Engineer: The target is bacterial dihydrofolate reductase: MEHDIRIIVCIARNNAIGKDNGLLYHLRDDLKRFKALTTGHTVLMGRRTFESLPKGALPDRRNIVLTKQNIQWPRTETYASLQEALEHCGPDEEIFIIGGSSVYREALPLARILYLTEVDDIPESADTFFPSIDMSQWKETEREHRHSDEQNEKSFSFVVLERKDSE

The starting minibinder is: MSEARRRAEELKRRIREVGERDGDSEEGLIEMWKIALELRKAAEEYLREAKGEDREDAKRYLAFAKAAYYLALDSGVEGEPRQ

In silico complex, binder last:
């Protein structure tokens, strides 16, 4: 069964996505877009990403956490691997991969759509990076630039990439 | 484990408990915000003491405090409270 796997990620110009288990930037509009895209659907993440969420499970979404630990968190489902998690997902389910780097790397070959927030910055330091995107396999279908302001510390672009059909 | 690290871990746990229990209410968001300020202070103290790998650990507590602070701020804790 093939699943509708989508990736949503905020990346800097050097592909950095995080430092010290946290987001690189405070971008209120990115959080709003994230909520708008994922509400009513499934979010799938690694344990470290889940543990970084101050409120735990994201409301109004099916929360799946990948962990080999025997741990149960409220309002989540846990599986030991991406493949195991997908076996419990329906054919019409939209599955948003929300991090971290190892889950992104595993999911990228399977994903149909990438929802990128491309931040106009190269951070001083980062410890977590998004895998290289082979642009020969992806078509950019949307791009919207946003300026920095009081609520968004950097300028950035919302970008949608869709996987090309096989030739 | 240092005293500052133990305090930071306790504060992080408290934020998660409040967030999971009451994170959609004004009262819960205010409580999380207050604890996040305490966590930032404890994490900064831990960072000042920390060496080697412990410095990265301390920075993780700071990142969590920042996330909790902005979550409360973005939900209107310092502006118009949600009904």
């Amino acid at each position: 069964m093939e699943h509708d796997i989508r990736i949503i990620v905020c990346i800097a110009r050097n592909n950095a996505i995080g430092k010290d288990n946290g987001l690189l930037y405070h971008l209120r509009d990115d959080l709003k877009r994230f909520k708008a895209l994922t509400t009513g659907h499934t979010v799938l993440m690694g344990r470290r990403t889940f543990e970084s969420l101050p409120k735990g499970a994201l409301p109004d979404r099916r929360n799946i956490v990948l962990t080999k630990q025997n741990i149960q968190w409220p309002r989540t489902e846990t599986y030991a691997s991406l493949q195991e998690a997908l076996e419990h997902c329906g054919p019409d389910e939209e599955i948003f991969i929300i991090g971290g780097s190892s889950v992104y790397r595993e999911a990228l070959p399977l994903a149909r759509i990438l929802y990128l927030t491309e931040v106009d910055d190269i951070p001083e330091s980062a410890d977590t990076f998004f895998p290289s995107i082979d642009m020969s396999q992806w078509k950019e279908t949307e791009r919207e630039h946003r300026h920095s302001d009081e609520q968004n510390e950097k300028s950035f672009s919302f970008v949608v990439l869709e996987r090309k059909d096989s030739e | 484990m240092s005293e500052a690290r133990r305090r930071a871990e306790e504060l992080k746990r408290r934020i998660r408990e409040v967030g999971e229990r009451d994170g959609d209410s004004e009262e819960g968001l205010i409580e999380m915000w207050k604890i996040a300020l305490e966590l930032r202070k404890a994490a900064e103290e831990y960072l000042r003491e920390a060496k080697g790998e412990d410095r990265e650990d301390a920075k993780r507590y700071l990142a969590f405090a920042k996330a909790a602070y902005y979550l409360a701020l973005d939900s209107g804790v310092e502006g118009e409270p949600r009904q």

Analyst: Every structure and binding outcome here comes from prediction, with nothing measured.

Engineer: With the starting design as the reference, what does the binder swap D74R do? This loop aspartate hydrogen-bonds to target H26 and rests against R28.

Analyst: It is computed to be strongly unfavorable, and no reliable binding pose emerges. Turning a negative side chain positive beside target R28 probably introduces repulsion. D74 stays.

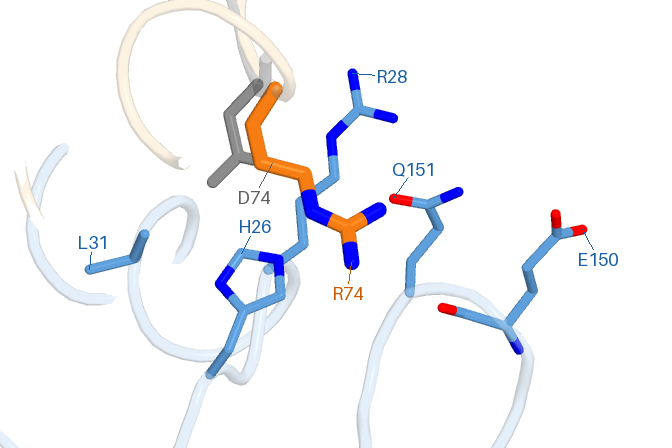
D74R near target H26, R28 and L31, with the old side chain gray, the new one orange and target residues blue. Each close-up shows one of several predicted models, with close polar atoms joined by dashes; the text counts only contacts that most of the models share.

Engineer: What about R16F/F64Q? Binder R16, in helix 1, hydrogen-bonds to the backbone of target E51 and L53 and touches P54. Binder F64, in helix 3, lies against target S52 and P54.

Analyst: The pair is computed to be highly unfavorable, leaving the binder's placement uncertain. Phenylalanine cannot make arginine's hydrogen bonds, and glutamine lacks a ring to lay against proline. Either loss could be responsible.

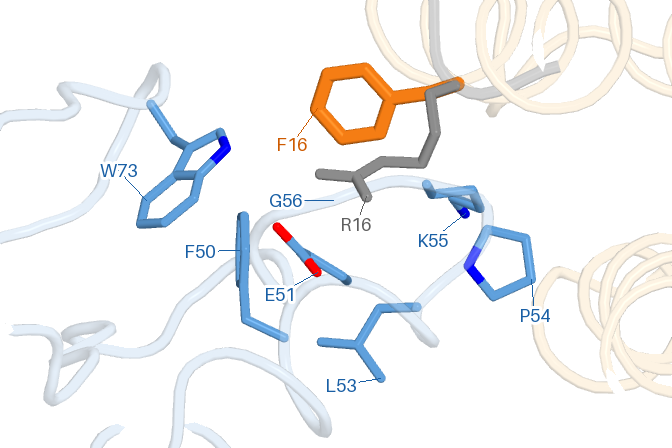
R16F beside target E51, L53 and P54.

Engineer: And M32K? This methionine in binder helix 2 contacts target P54 and K55.

Analyst: That swap is computed to be very unfavorable, with no dependable pose. It likely trades useful nonpolar packing for a positive charge next to target K55.

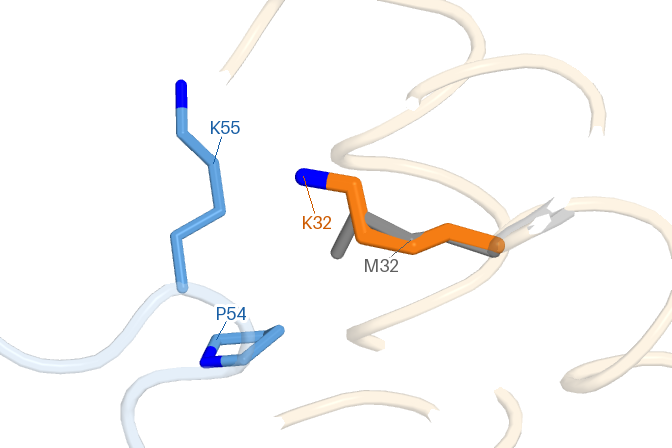
M32K beside target P54 and K55.

Engineer: How does G19D/A67Y/Y70R fare? Binder G19, in helix 1, grazes target P54 and K55. In helix 3, A67 meets target P54 and Y70 meets target H26.

Analyst: Together they are computed to be strongly unfavorable, and the complex is not reliably placed. Larger side chains at 19 or 67 may crowd target P54, but the effects are not separated.

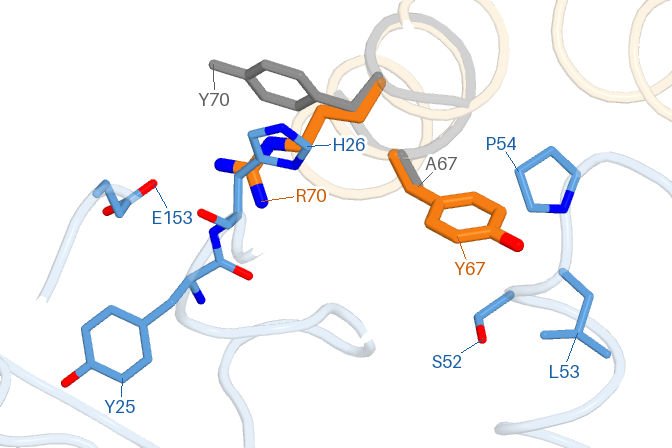
Y70R and A67Y with target Y25, H26, S52 and P54.

Engineer: Suppose the candidate is Y70R/G79Q. Binder Y70 leans on target H26, while loop residue G79 has no lasting contact.

Analyst: This is computed to be favorable and becomes the reference. R70 still touches target H26. Q79 nestles against target L53, K55 and L58 and hydrogen-bonds to the backbone of K55 and G56. Binder R60 and A63 also gain packing with target R48 and N21, respectively. Glutamine's amide suits exposed backbone and plausibly anchors the binder loop, though neither swap is tested alone.

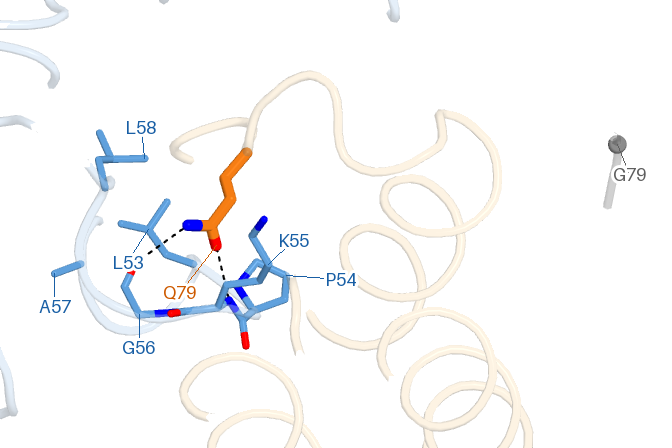
G79Q with target L53, K55, G56 and L58.

Engineer: What happens with P81A? The binder's loop proline sits against target F34 and I98.

Analyst: It is computed to be about neutral, so the reference keeps proline. The pose shifts, A81 finds no stable partner, and binder A63 leaves target N21. The contacts do not explain why these losses cost so little.

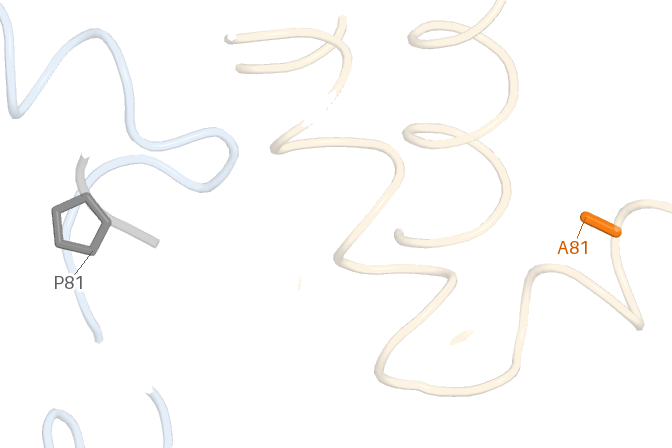
P81A, with no target residue near enough to draw.

Engineer: And G23P/E78D, both in binder loops? The G23 backbone hydrogen-bonds to target K55. E78 touches target F34 and K35 and forms a salt bridge with R61.

Analyst: The candidate is computed to be unfavorable. P23 keeps the backbone bond, but D78 holds no steady contact, perhaps because aspartate is one carbon too short. The binder also loses the D24 salt bridge to target K55, M32 packing with target P54 and R60 packing with target R48. Either swap may contribute.

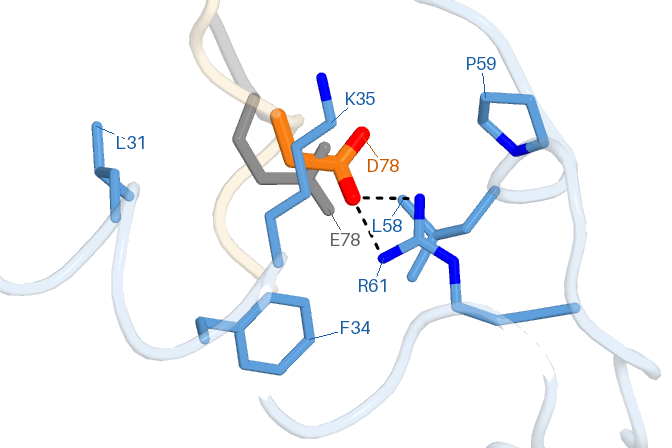
E78D near target F34, K35 and R61.

Engineer: What of K12Y/E78K/E80Q? Binder K12, in helix 1, only brushes target E51. In the loop, E78 pairs with target R61 and touches F34 and K35, while E80 contacts target L23 and L31 and hydrogen-bonds to H26.

Analyst: The combination is computed to be favorable, and all three swaps enter the reference. In a shifted pose, Y12 hydrogen-bonds to the backbone of target E51, while K78 and Q80 have no persistent contacts. Tyrosine's new bond may outweigh those losses, but a joint gain does not show that each swap helps.

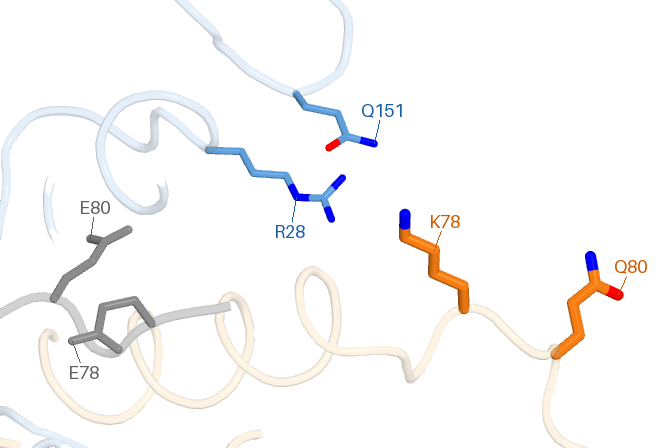
E78K and E80Q with target R28 and Q151.

Engineer: How about Y12F/K59I? Binder Y12 has that bond to target E51, and K59, in helix 3, lies against target D20 in a salt bridge.

Analyst: This pair is computed to be very unfavorable, yielding no trustworthy pose. It removes both the tyrosine hydroxyl and the lysine charge, so losing one or both polar links is a likely cause.

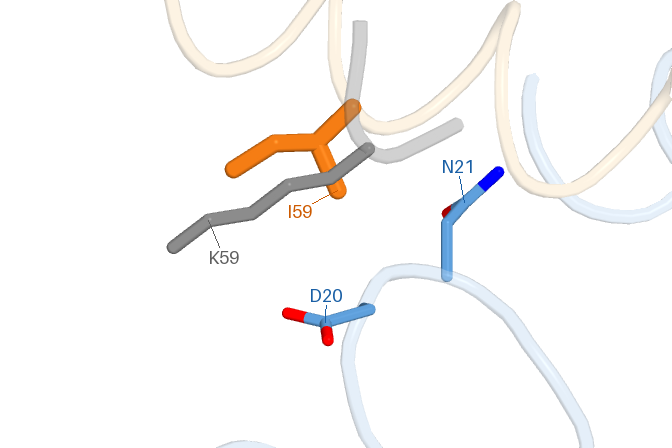
K59I beside target D20 and N21.

Engineer: What does R82Y do? This binder loop arginine has no regular partner on the target.

Analyst: The effect is computed to be roughly neutral, and R82 stays. Tyrosine finds no regular partner either, which probably makes the side chain unimportant in this pose.

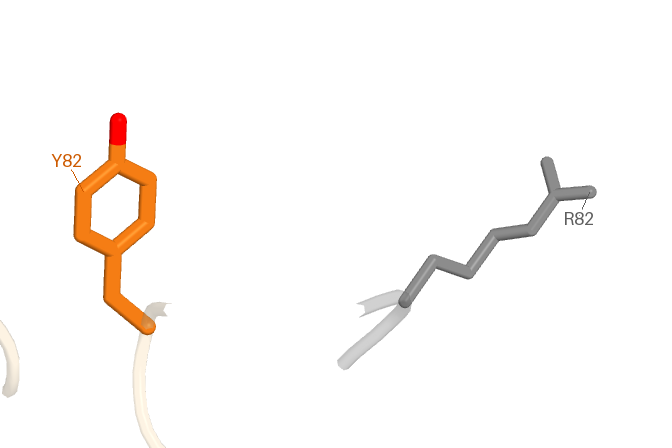
R82Y, with no target residue within drawing range.

Engineer: Consider K59R/R60E/F64Y, all in binder helix 3. K59 pairs with target D20, R60 touches target N21 and the similarly charged R48, and F64 covers target S52 and P54.

Analyst: They are computed to be highly unfavorable, with no convincing arrangement of the complex. Glutamate might be expected to complement target R48, but any such benefit does not carry the candidate. The extra hydroxyl at 64 or altered salt-bridge geometry at 59 could interfere, as could losing R60's packing.

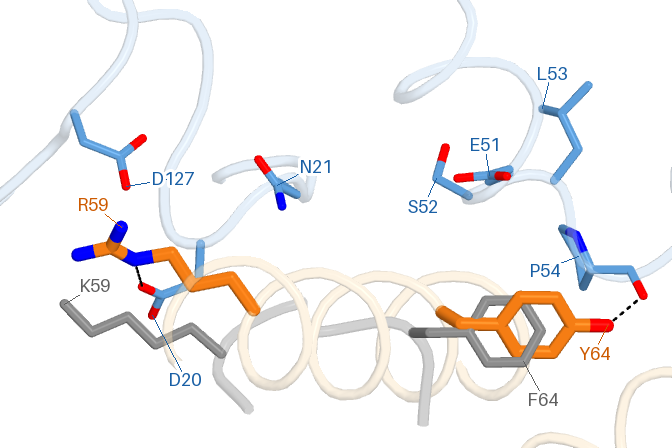
F64Y and K59R with target D20, N21, S52 and P54.

Engineer: And R16V/K59E/A68S? Binder R16 bonds to the backbone of target E51 and L53, K59 pairs with target D20, and A68, in helix 3, touches target P54.

Analyst: This set is computed to be strongly unfavorable, and its pose is unresolved. Valine cannot supply the side-chain hydrogen bonds, glutamate would face a negative aspartate, and serine adds polarity against proline. Any of these could matter.

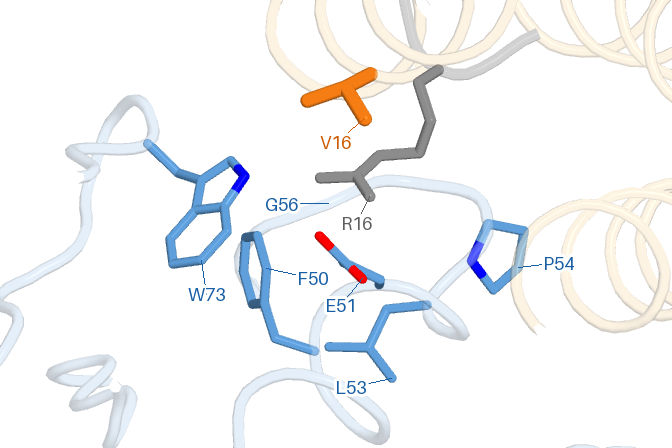
R16V near target E51, L53 and P54.

Engineer: What if Y12K alone restores the binder's original lysine, replacing the tyrosine bonded to target E51?

Analyst: The reversal is computed to be unfavorable. K12 only skims E51, and binder R16 also loses its bond to that backbone, although binder A67 gains contact with target P54. This isolates a benefit of tyrosine over lysine, possibly from holding helix 1 against the target. Y12 stays.

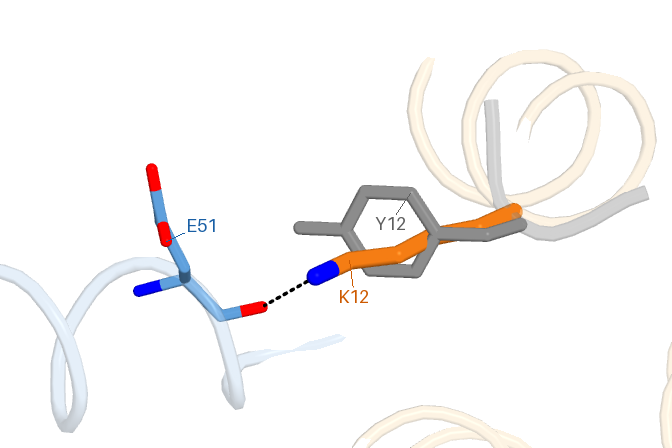
Y12K beside target E51.

Engineer: How does L29V/F64M/A68Y compare? Binder L29, in helix 2, has no sustained target contact. F64 rests on target S52 and P54, and A68 on that same proline.

Analyst: It is computed to be very unfavorable, without a credible pose. Tyrosine may be too large for alanine's space, and methionine lacks phenylalanine's flat face. An effect of V29 on the binder's fold is also possible.

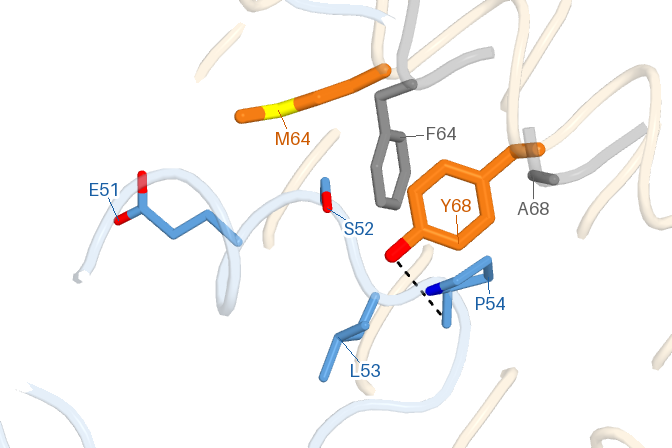
F64M and A68Y with target E51, S52, L53 and P54.

Engineer: What about Y12H, at the binder tyrosine that hydrogen-bonds to the backbone of target E51?

Analyst: Histidine is computed to be strongly unfavorable. Yet H12 keeps that bond, and binder R70 gains one to target H26. The contacts do not explain the result, and a bond to E51 is evidently not enough to reproduce tyrosine's advantage.

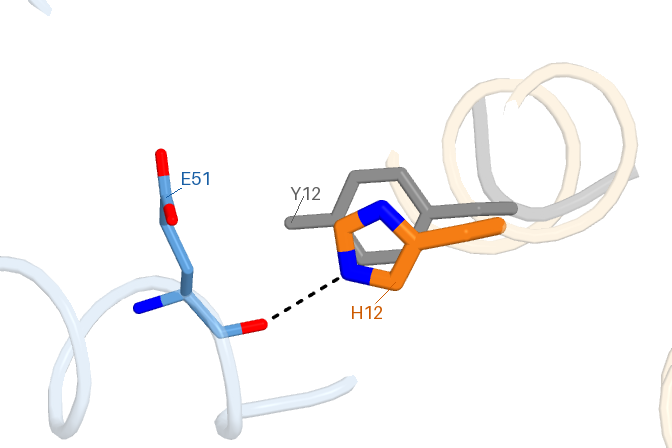
Y12H beside target E51.

Engineer: And K78E? It returns the binder's original glutamate in place of a loop lysine with no settled contact.

Analyst: That swap is computed to be strongly favorable and gives the new reference. The pose shifts, with E78 forming a salt bridge to target R61 and lying against K35 and L58. Binder D74 now pairs with target R28, binder V77 meets target L31, and binder R70 hydrogen-bonds to target H26, though binder R16 loses its bond to target E51. Glutamate probably suits this positive patch and helps seat the loop. The earlier gain thus seems to come despite E78K.

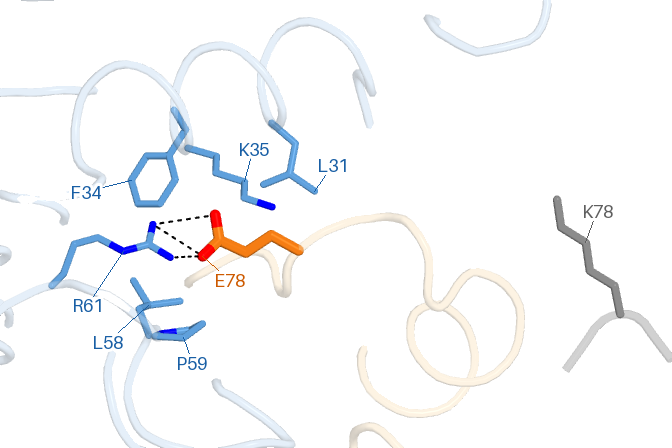
K78E with target K35, L58 and R61.

Engineer: What comes of A63V/F64R in binder helix 3? A63 lightly brushes target D20, N21 and G22, while F64 sits on target S52 and P54.

Analyst: The pair is computed to be highly unfavorable. V63 reaches target G22, but R64 merely grazes target E51. Binder G23 and R82 gain contacts, while R60, R70 and P81 each lose one. Lost aromatic packing is a plausible cause: every candidate replacing F64 fares poorly, though each includes other swaps.

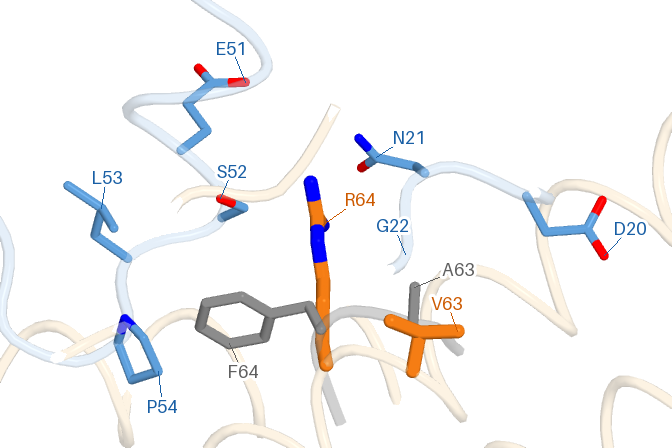
F64R and A63V near target G22, E51, S52 and P54.

Engineer: And Q79D? The binder's loop glutamine lies against target L53, P54, K55 and L58 and bonds to the backbone of K55 and G56.

Analyst: Aspartate is computed to be very unfavorable. D79 keeps no stable contact. Binder D74 trades its salt bridge with target R28 for a hydrogen bond to H26, and binder V77 and E56 lose their links to target L31 and N21, respectively. Binder R16 does gain contact with target F50. Being shorter, charged and unable to donate side-chain hydrogen bonds, aspartate probably cannot anchor the loop. Q79 stays.

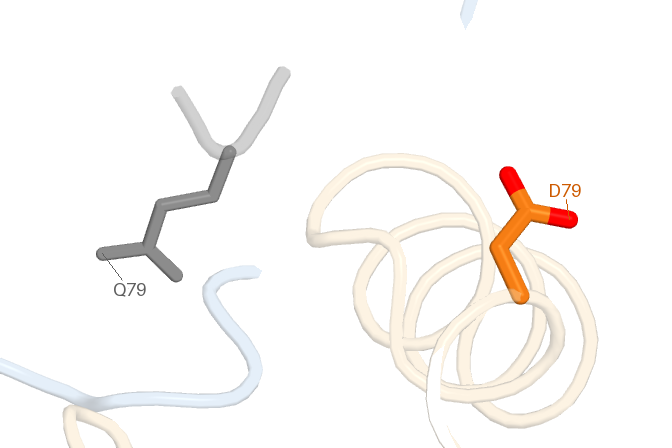
Q79D, with no target residue close enough to show.

Engineer: Which design comes out best overall?

Analyst: The one carrying K12Y/Y70R/G79Q/E80Q, with the original E78 restored. It is computed to be far more favorable than the start, and its predicted interface is confident.

Its sequence is: MSEARRRAEELYRRIREVGERDGDSEEGLIEMWKIALELRKAAEEYLREAKGEDREDAKRYLAFAKAAYRLALDSGVEQQPRQ

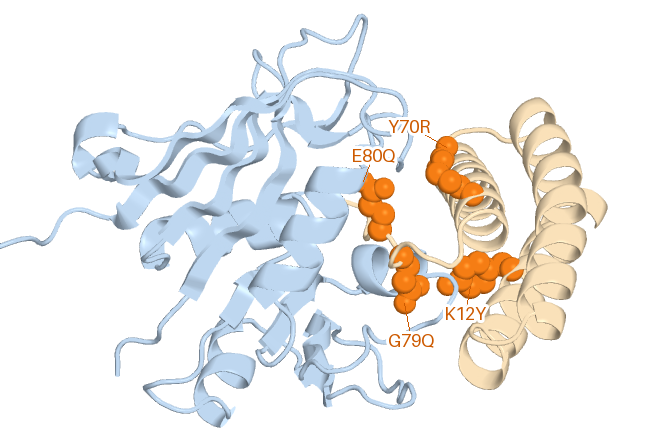
The final complex, with the target pale blue, the binder pale orange and side chains that differ from the start as orange spheres.

Engineer: What does this target want from a binder?

Analyst: The predictions favor nonpolar packing around target P54, supplied by binder M32, F64, A68 and L71. Around that patch they favor side chains that reach the target backbone and hydrogen-bond to it: tyrosine at binder 12 for E51, arginine at 16 for L53, and glutamine at 79 for K55 and G56.

They also favor complementary charges, most clearly binder E78 against target R61. Binder D74, D24 and K59 likewise pair with target R28, K55 and D20, in that order. Binder R70 meets target H26, and the tail from Q80 to Q83 reaches target residues including L23, F34 and I17. The tail's importance is less certain, since swaps at 81 and 82 change little in earlier poses.

The predictions argue against lysine at binder 32 or 78, arginine at 74, aspartate at 79, and histidine or lysine at 12. More tentatively, because the evidence comes from combined swaps, they favor keeping R16, K59 and F64, leaving E78 at full length, and avoiding bulk at the alanines beside target P54.